The target is an archaeal HTH arsR-type domain-containing protein: MEEETNLVKFFGDNPFVRILDSLIDNIGEDYSKKEIQELAGISKASLFSHWAKLEGLNLVKVTRVFGKTKLFTLNTKSQLIKDILKFEARMIEETIPKETISVKA

The starting binder is a nanobody (VHH), numbered sequentially along its chain: QVQLQESGGGLVQAGGSLRLSCAASGITIGGQPVAWYRQTPGKQRERIAIITRSGRLHYVDSVKGRFTISRDDAKNTMYLQMNSLIPEDTAVYYCNLKYLSGADLQQFWGRGTQVTVSS

The predicted pose of the binder on its target:
């Protein structure tokens, strides 16, 4: 199992955060809803229940349309997305590895 | 002036290995996502590997276990180690920098290098 991303660590492991995290990790690519579901590792029902919020907050945008299939990408022109990316950069800076950290009980 | 320049492509027999390099000039790659794409004639360019801003690695299924993306920020260079090559890997390979400058994403591309895998 891969280590949790900084977004999952801070905001929690839930479908909305998983979708956002997947799009950020794959920045610059576009995907169908089905592909986003697969990337995020969530059920179809979870994708459906959270998708309106993603669109309503302008976190995603349509890039291409093939018949009835739309492809979506992270909306890097959204101020919310810009702020999330800056926040993630800060979290990365704050978690820059110290050589060795021993945690003793 | 930003330039990305690939090297290391060429002709190789099936089962062989190649290492692609991509040196960046006019821009610093450290802290930014870097990726490799490939394209065959008549198809759209496909991202096959990425190092994300947080340092995570993602690969498409067709190259997992055979290809390894890496970077050397001190040399401002990214790499793609390609092992166990098969004829289906024949394509033009492009390096890509996803430069996040404050508010916007800018993408920079190399010119491409041909990789040909003979059976």
């Amino acid at each position: 199992m891969e280590e949790e991303t900084n977004l999952v660590k801070f905001f929690g492991d839930n479908p909305f955060v998983r979708i956002l995290d997947s799009l950020i990790d794959n920045i610059g690519e576009d995907y169908s809803k089905k592909e986003i579901q697969e990337l995020a590792g969530i059920s179809k029902a979870s994708l459906f229940s959270h998708w309106a919020k993603l669109e309503g907050l302008n976190l995603v945008k349509v890039t291409r349309v093939f018949g009835k299939t739309k492809l979506f990408t992270l909306n890097t022109k959204s101020q919310l997305i810009k702020d999330i990316l800056k926040f993630e950069a800060r979290m990365i800076e704050e978690t820059i590895p110290k050589e060795t950290i021993s945690v003793k009980a | 002036q930003v330039q990305l320049q690939e090297s290391g492509g060429g002709l190789v027999q099936a089962g062989g290995s190649l290492r692609l390099s991509c040196a960046a000039s006019g821009i610093t790659i450290g802290g930014q996502p870097v990726a490799w794409y490939r394209q065959t004639p008549g198809k759209q360019r496909e991202r096959i590997a990425i190092i994300t801003r947080s340092g995570r690695l993602h690969y498409v299924d067709s190259v997992k276990g055979r290809f390894t993306i890496s970077r050397d920020d001190a040399k401002n260079t990214m790499y793609l180690q390609m092992n166990s090559l098969i004829p289906e890997d024949t394509a033009v390979y492009y390096c890509n920098l996803k430069y996040l400058s404050g508010a916007d994403l800018q993408q920079f591309w190399g010119r491409g290098t041909q990789v040909t895998v003979s059976s």

Nothing here is measured in a lab: every structure is computed, and each effect is judged from the predicted interface.

The first design carries Ile50Leu, in the binder's CDR2, and the modelled interface improves. Ile50 only grazes the target's Asp25, while leucine, branching one carbon further out, also brushes the target's Asn26. Such light contacts do little to explain the gain. This design becomes the current lead.

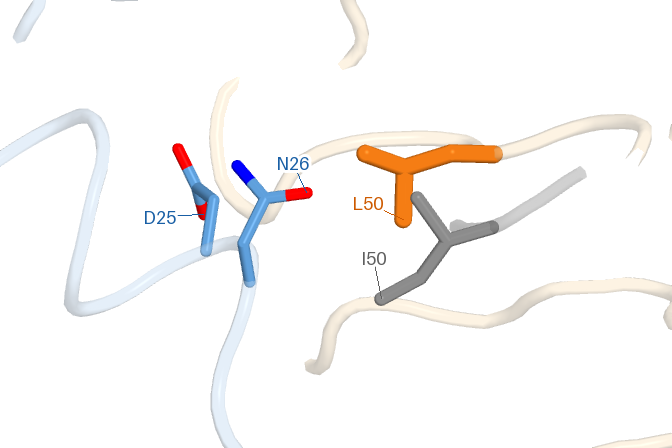
Ile50Leu beside the target's Asp25 and Asn26, with the old side chain in gray, the new one in orange and target residues in blue. In every panel, a dashed line is a polar contact in that particular model; some don't hold up in repeat predictions, and the text doesn't count them.

Ser54Thr, also in CDR2, is expected to hurt binding. Serine rests against the target's Thr5, whereas threonine, in a shifted pose, hydrogen bonds to the target's Asp25 through both backbone and side chain. Meanwhile the binder's Arg53 loses its salt bridges to the target's Asp21 and Asp25. The new bonds may not repay what the rearrangement costs, and Ser54 stays.

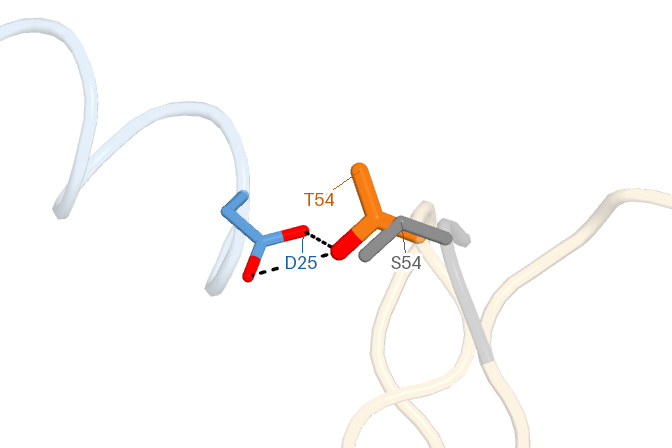
Ser54Thr and the target's Asp25, with the old binder laid onto the new pose.

Combining Pro33Val in CDR1 with Leu50Trp, Thr52Asp and Ser54Asn in CDR2 gives a far poorer predicted binder. Thr52 lies against the target's Asp25, so aspartate here puts two negative charges side by side. Val33, Trp50 and Asn54 make only glancing contacts, the pose moves, and the binder's Arg53 loses its backbone hydrogen bond to that same aspartate. Repulsion is a plausible cause, though it cannot be separated from the other changes.

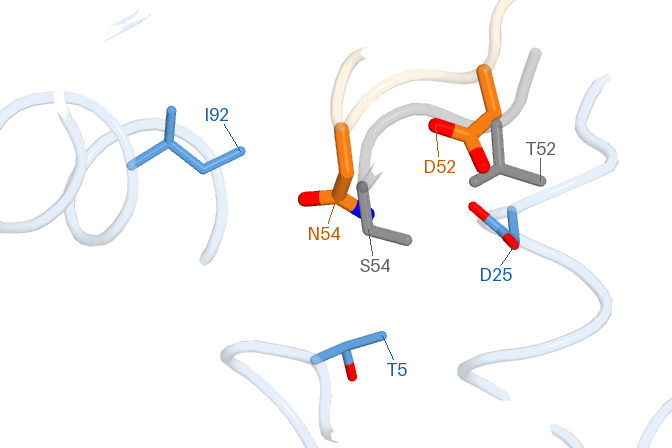
Ser54Asn and Thr52Asp with the target's Thr5, Asp25 and Ile92.

With Leu50Ile and Arg53Phe in CDR2, plus Leu100Ile and Leu105Phe in CDR3, the modelled interface deteriorates. In the current lead, Arg53 forms salt bridges with the target's Asp21, Asp25 and Glu88. Phenylalanine lies against the target's Glu88 and Ala89 but cannot pair with any charge. Ile100 and Phe105 both contact the target's Ile27 in an altered pose, and the binder's Asp104 loses its salt bridge to the target's Lys82. The missing charge pairs probably outweigh the new packing.

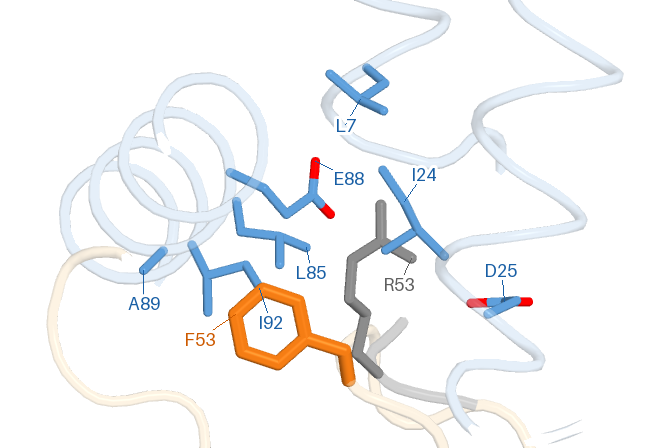
Arg53Phe among target residues including Ile24, Asp25, Glu88 and Ala89.

Pro33Phe, Leu50Ile, Thr52Ser and Leu100Tyr together are predicted to diminish binding. Several local contacts look useful: Phe33 reaches the target's Asn26 and Glu29, Ser52 hydrogen bonds to its Asp25, and Tyr100 touches its Leu85 as well as Ile27. However, the binder moves, and its Arg53 gives up contact with the target's Asp21 and Ile24. No single substitution can be blamed, and the current lead is unchanged.

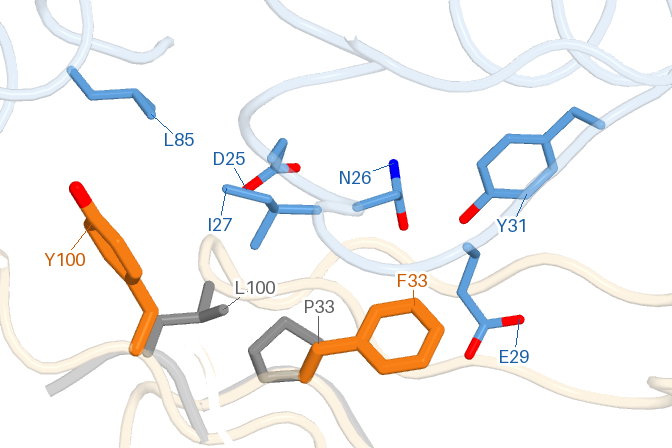
Leu100Tyr and Pro33Phe near the target's Asn26, Ile27, Glu29 and Leu85, with the old binder laid onto the new pose.

The design with Leu50Ile, Thr52Ser, Arg56Lys and Ser101Val is a better predicted binder. In a shifted pose, Ile50 sits against the target's Glu29, and Ser52 adds a hydrogen bond to the packing that threonine had with the target's Asp25. Lys56 makes only faint contacts, and Val101 has no lasting ones.

The binder's framework Arg47 trades its hydrogen bond to the target's Asn26 for a salt bridge with Glu29 and a bond to the Asp30 backbone, while the binder's Arg53 loses its bridges to the target's Asp21 and Asp25. A closer fit to the acidic loop may explain the gain, but some of these contacts also appear in the preceding design. All four substitutions pass into the current lead.

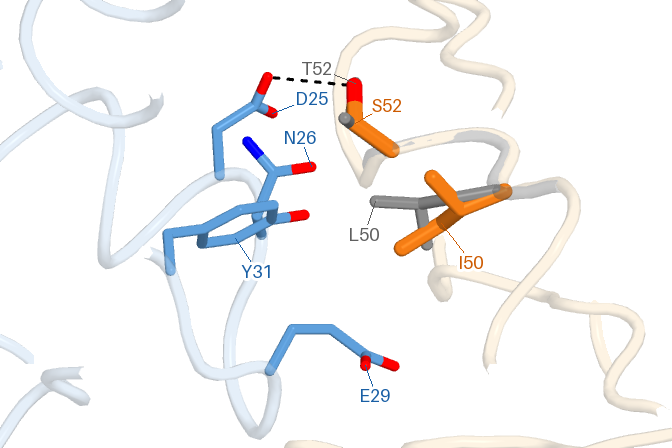
Leu50Ile and Thr52Ser with the target's Asp25, Asn26, Glu29 and Tyr31, the old binder laid onto the new pose.

Ser52Thr, His58Tyr, Leu100Ile and Leu105Phe make the modelled interface deteriorate sharply. Thr52 lacks serine's hydrogen bond to the target's Asp25, and Ile100 contacts the target's Ile24 in place of Leu85. The binder's Arg47 also loses its salt bridge to the target's Glu29. The aromatic residues do add contacts, Tyr58 with the backbone of the target's Leu39 and Phe105 with its Thr76, but these apparently fail to make up for the losses.

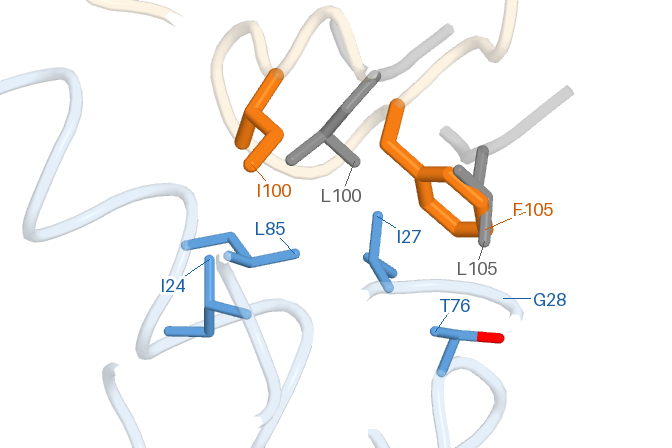
Leu105Phe and Leu100Ile with the target's Ile24, Ile27, Gly28, Thr76 and Leu85.

Pro33Leu paired with Lys56Arg is predicted to boost binding. Proline contacts the target's Ile27, while the longer leucine lies across its Asn26 and Glu29. Arg56 forms a salt bridge with the target's Asp25, which lysine merely brushed; arginine's flat, charged tip is well suited to a carboxylate. Either substitution or both could be responsible, and both join the current lead.

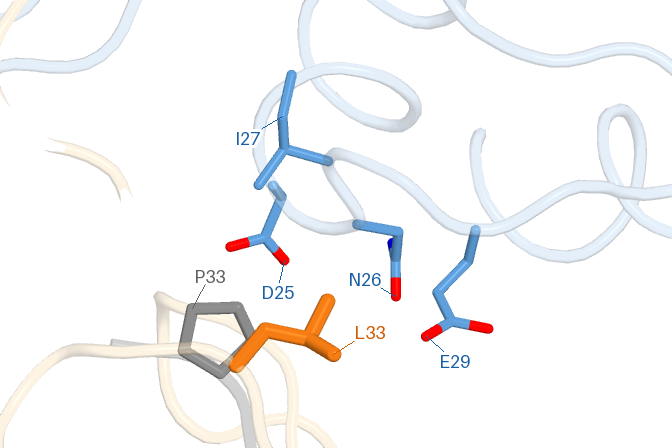
Pro33Leu with the target's Asp25, Asn26, Ile27 and Glu29.

Ala35Thr, Arg53Thr, Asn96Asp and Leu100Ala yield a much poorer predicted binder. Thr53 still hydrogen bonds to the target's Asp25, but lacks arginine's salt bridge to Glu88, its bond to the Ile24 backbone and its packing against Ile27. Ala100 loses leucine's contact with the target's Leu85, and Asp96 brings a negative charge close to the target's Glu29, which residue 35 skims before and after. Lost reach and added repulsion could both contribute.

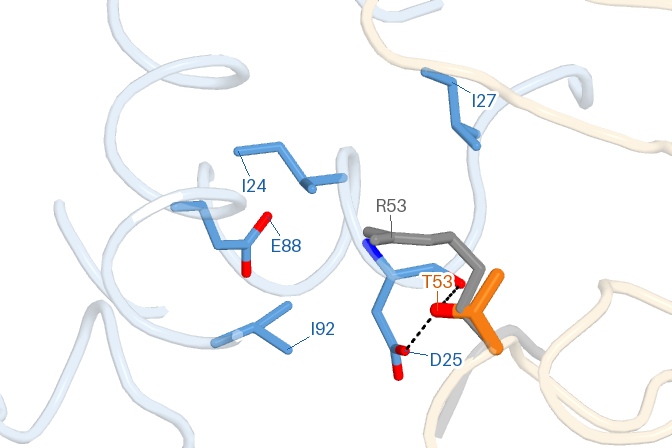
Arg53Thr with the target's Ile24, Asp25, Ile27, Glu88 and Ile92.

Gln107Asp, in CDR3, leaves predicted binding essentially unchanged. Neither side chain keeps up any contact with the target, which probably explains why a negative charge is tolerated here. The current lead retains glutamine.

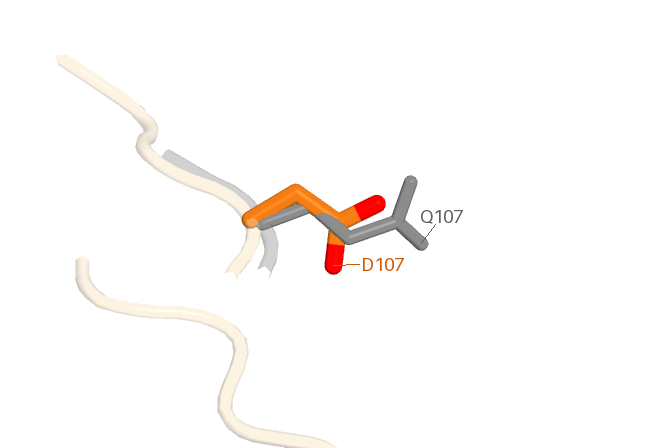
Gln107Asp, with no target residue close enough to be drawn.

With Thr28Ser, Ser52Thr, Val101Arg and Gln107Asp, the modelled interface holds about level. The binder's positions 28, 101 and 107 have no persistent target contact in either version. This time Thr52 keeps both the hydrogen bond and the packing with the target's Asp25, suggesting that either small hydroxyl side chain can serve. None of these substitutions is adopted.

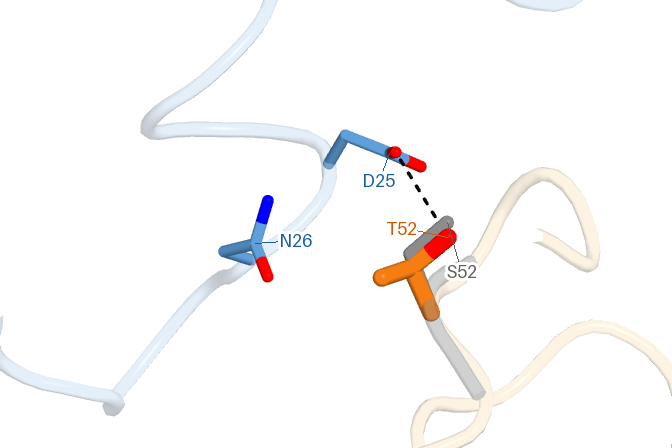
Ser52Thr beside the target's Asp25 and Asn26.

Ser54Thr, Arg56Met, Gly102Ala and Leu105Thr are expected to hurt binding severely. The complex cannot be placed reliably, so only the old contacts offer clues. In the current lead, Ser54 hydrogen bonds to the target's Asp25 and Arg56 pairs with its charge, which methionine cannot do. Gly102 lies just within reach of the target's Leu85 and Ala89, and Leu105 covers its Ile27. Disturbing the polar and hydrophobic contacts at once may be too much.

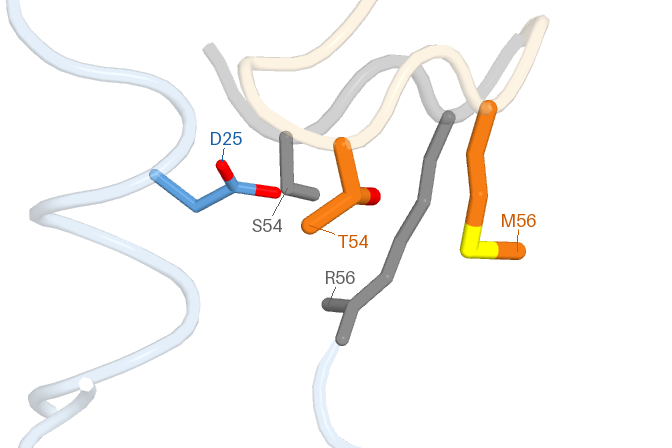
Ser54Thr and Arg56Met near the target's Asp25, with the variant laid onto the earlier design's pose.

Leu33Ile on its own greatly diminishes predicted binding. Isoleucine keeps the contact with the target's Asn26 but meets Ile27 instead of Glu29. The effect spreads: the binder's Arg53 comes off the target's Ile27, and the binder's Leu100 comes off the target's Leu85. The two side chains are equal in size and similarly hydrophobic, so shape is the likely cause, with isoleucine's branch next to the backbone perhaps changing how the loop is seated.

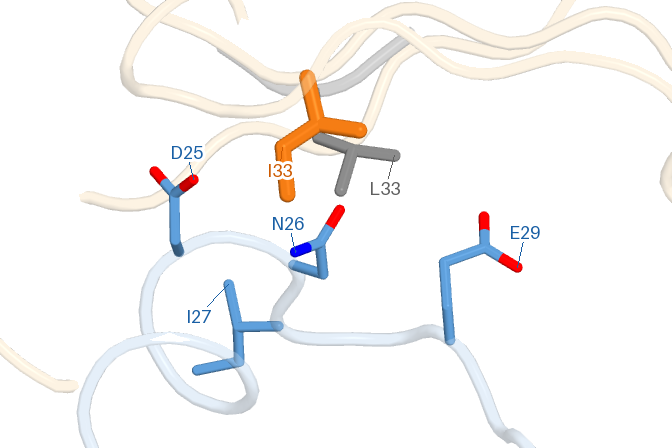
Leu33Ile with the target's Asp25, Asn26, Ile27 and Glu29.

The modelled interface deteriorates steeply with Leu33Met, Ile50Leu, Asn96Arg and Ala103Thr. Met33 preserves leucine's contacts, but Leu50 no longer rests on the target's Glu29, and Arg96 only skims that glutamate without forming a salt bridge. Alanine at 103 fits against the target's Lys82, Leu85 and Lys86; threonine misses Leu85, as now does the binder's Leu100. The larger residue may push CDR3 off this helix. Leu50 was favorable in the starting design, so its value may depend on the pose and its neighbours.

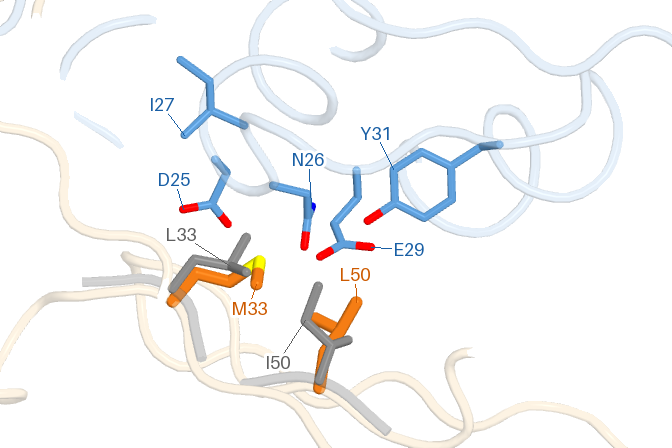
Leu33Met and Ile50Leu with the target's Asp25, Asn26, Ile27, Glu29 and Tyr31.

Leu33Phe with Arg53Thr makes a far poorer predicted binder. Phe33 touches the same target residues as leucine, Asn26 and Glu29. Thr53 again hydrogen bonds to the target's Asp25 while giving up Ile24, Ile27 and Glu88, and the binder's Ile50 loses contact with the target's Glu29. Removing arginine is the more visible loss, although the bulkier ring at 33 may share the responsibility.

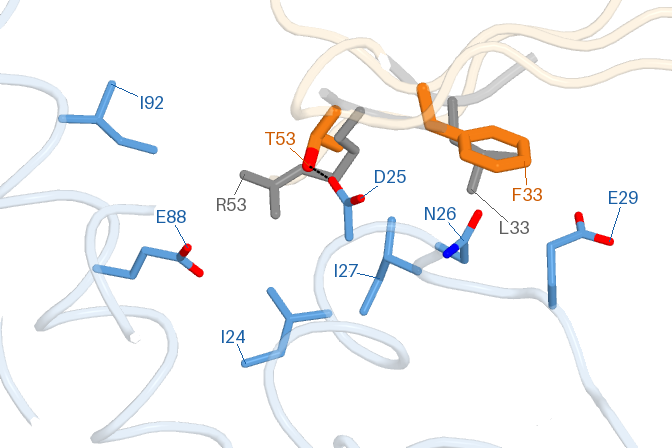
Arg53Thr and Leu33Phe among target residues including Asp25, Asn26, Ile27, Glu29 and Glu88.

Lys98Leu, in CDR3, is expected to hurt binding. Lysine lies along the target's Gly28 and forms a salt bridge with its Glu29. Leucine touches both residues but carries no charge, and the binder's Arg53 also slips off the target's Ile27. This suggests that hydrophobic contact cannot replace the charge pair, and Lys98 stays.

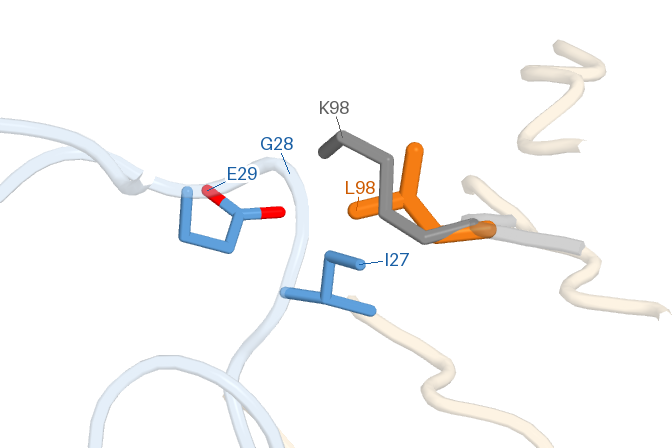
Lys98Leu with the target's Ile27, Gly28 and Glu29.

The best design overall is the one produced by Pro33Leu with Lys56Arg. It is a far better predicted binder than the start, with a confidently modelled interface. Because positions 50 and 56 return to their original residues, its net substitutions are Pro33Leu, Thr52Ser and Ser101Val.

Its sequence is: QVQLQESGGGLVQAGGSLRLSCAASGITIGGQLVAWYRQTPGKQRERIAIISRSGRLHYVDSVKGRFTISRDDAKNTMYLQMNSLIPEDTAVYYCNLKYLVGADLQQFWGRGTQVTVSS

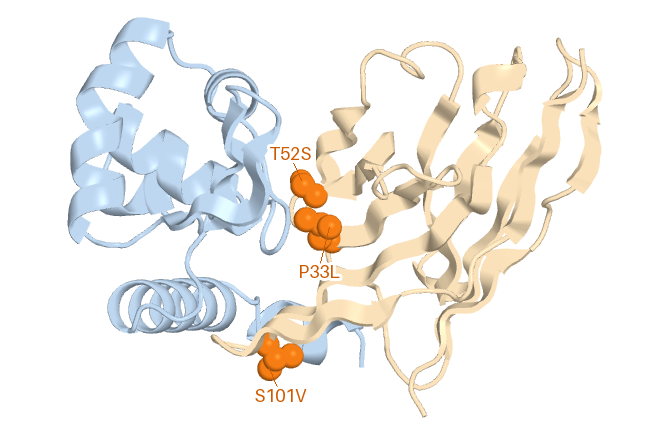
The whole final complex, with the target in pale blue, the binder in pale orange and side chains that differ from the start as orange spheres.

For this target, the predictions favor positive charges and hydrogen bond donors around the acidic stretch from Asp25 to Asp30. The target's Asp25 is held by a small hydroxyl residue at binder position 52, along with Ser54, Arg56 and the backbone of Arg53. That long arginine also reaches the target's Ile27 and Glu88, and every design replacing it fares worse, though it is never changed alone. The target's Glu29 takes salt bridges from the binder's Arg47 and Lys98 and a hydrogen bond from its Tyr37.

The favored packing is aliphatic and sensitive to shape. The binder's Leu33 lies over the target's Asn26 and Glu29, with Ile50 also against Glu29 in the final pose. In CDR3, Leu105 covers the target's Ile27, while Leu100 and the small Ala103 meet its Leu85. Binder positions 28, 101 and 107 appear tolerant of change.

The predictions argue most directly against isoleucine at binder position 33, leucine in place of Lys98 and threonine at 54. With less certainty, since these come in combinations, they disfavor aspartate at 52 or 96 beside the target's carboxylates, uncharged replacements for Arg53, and aromatic residues in place of the packing leucines.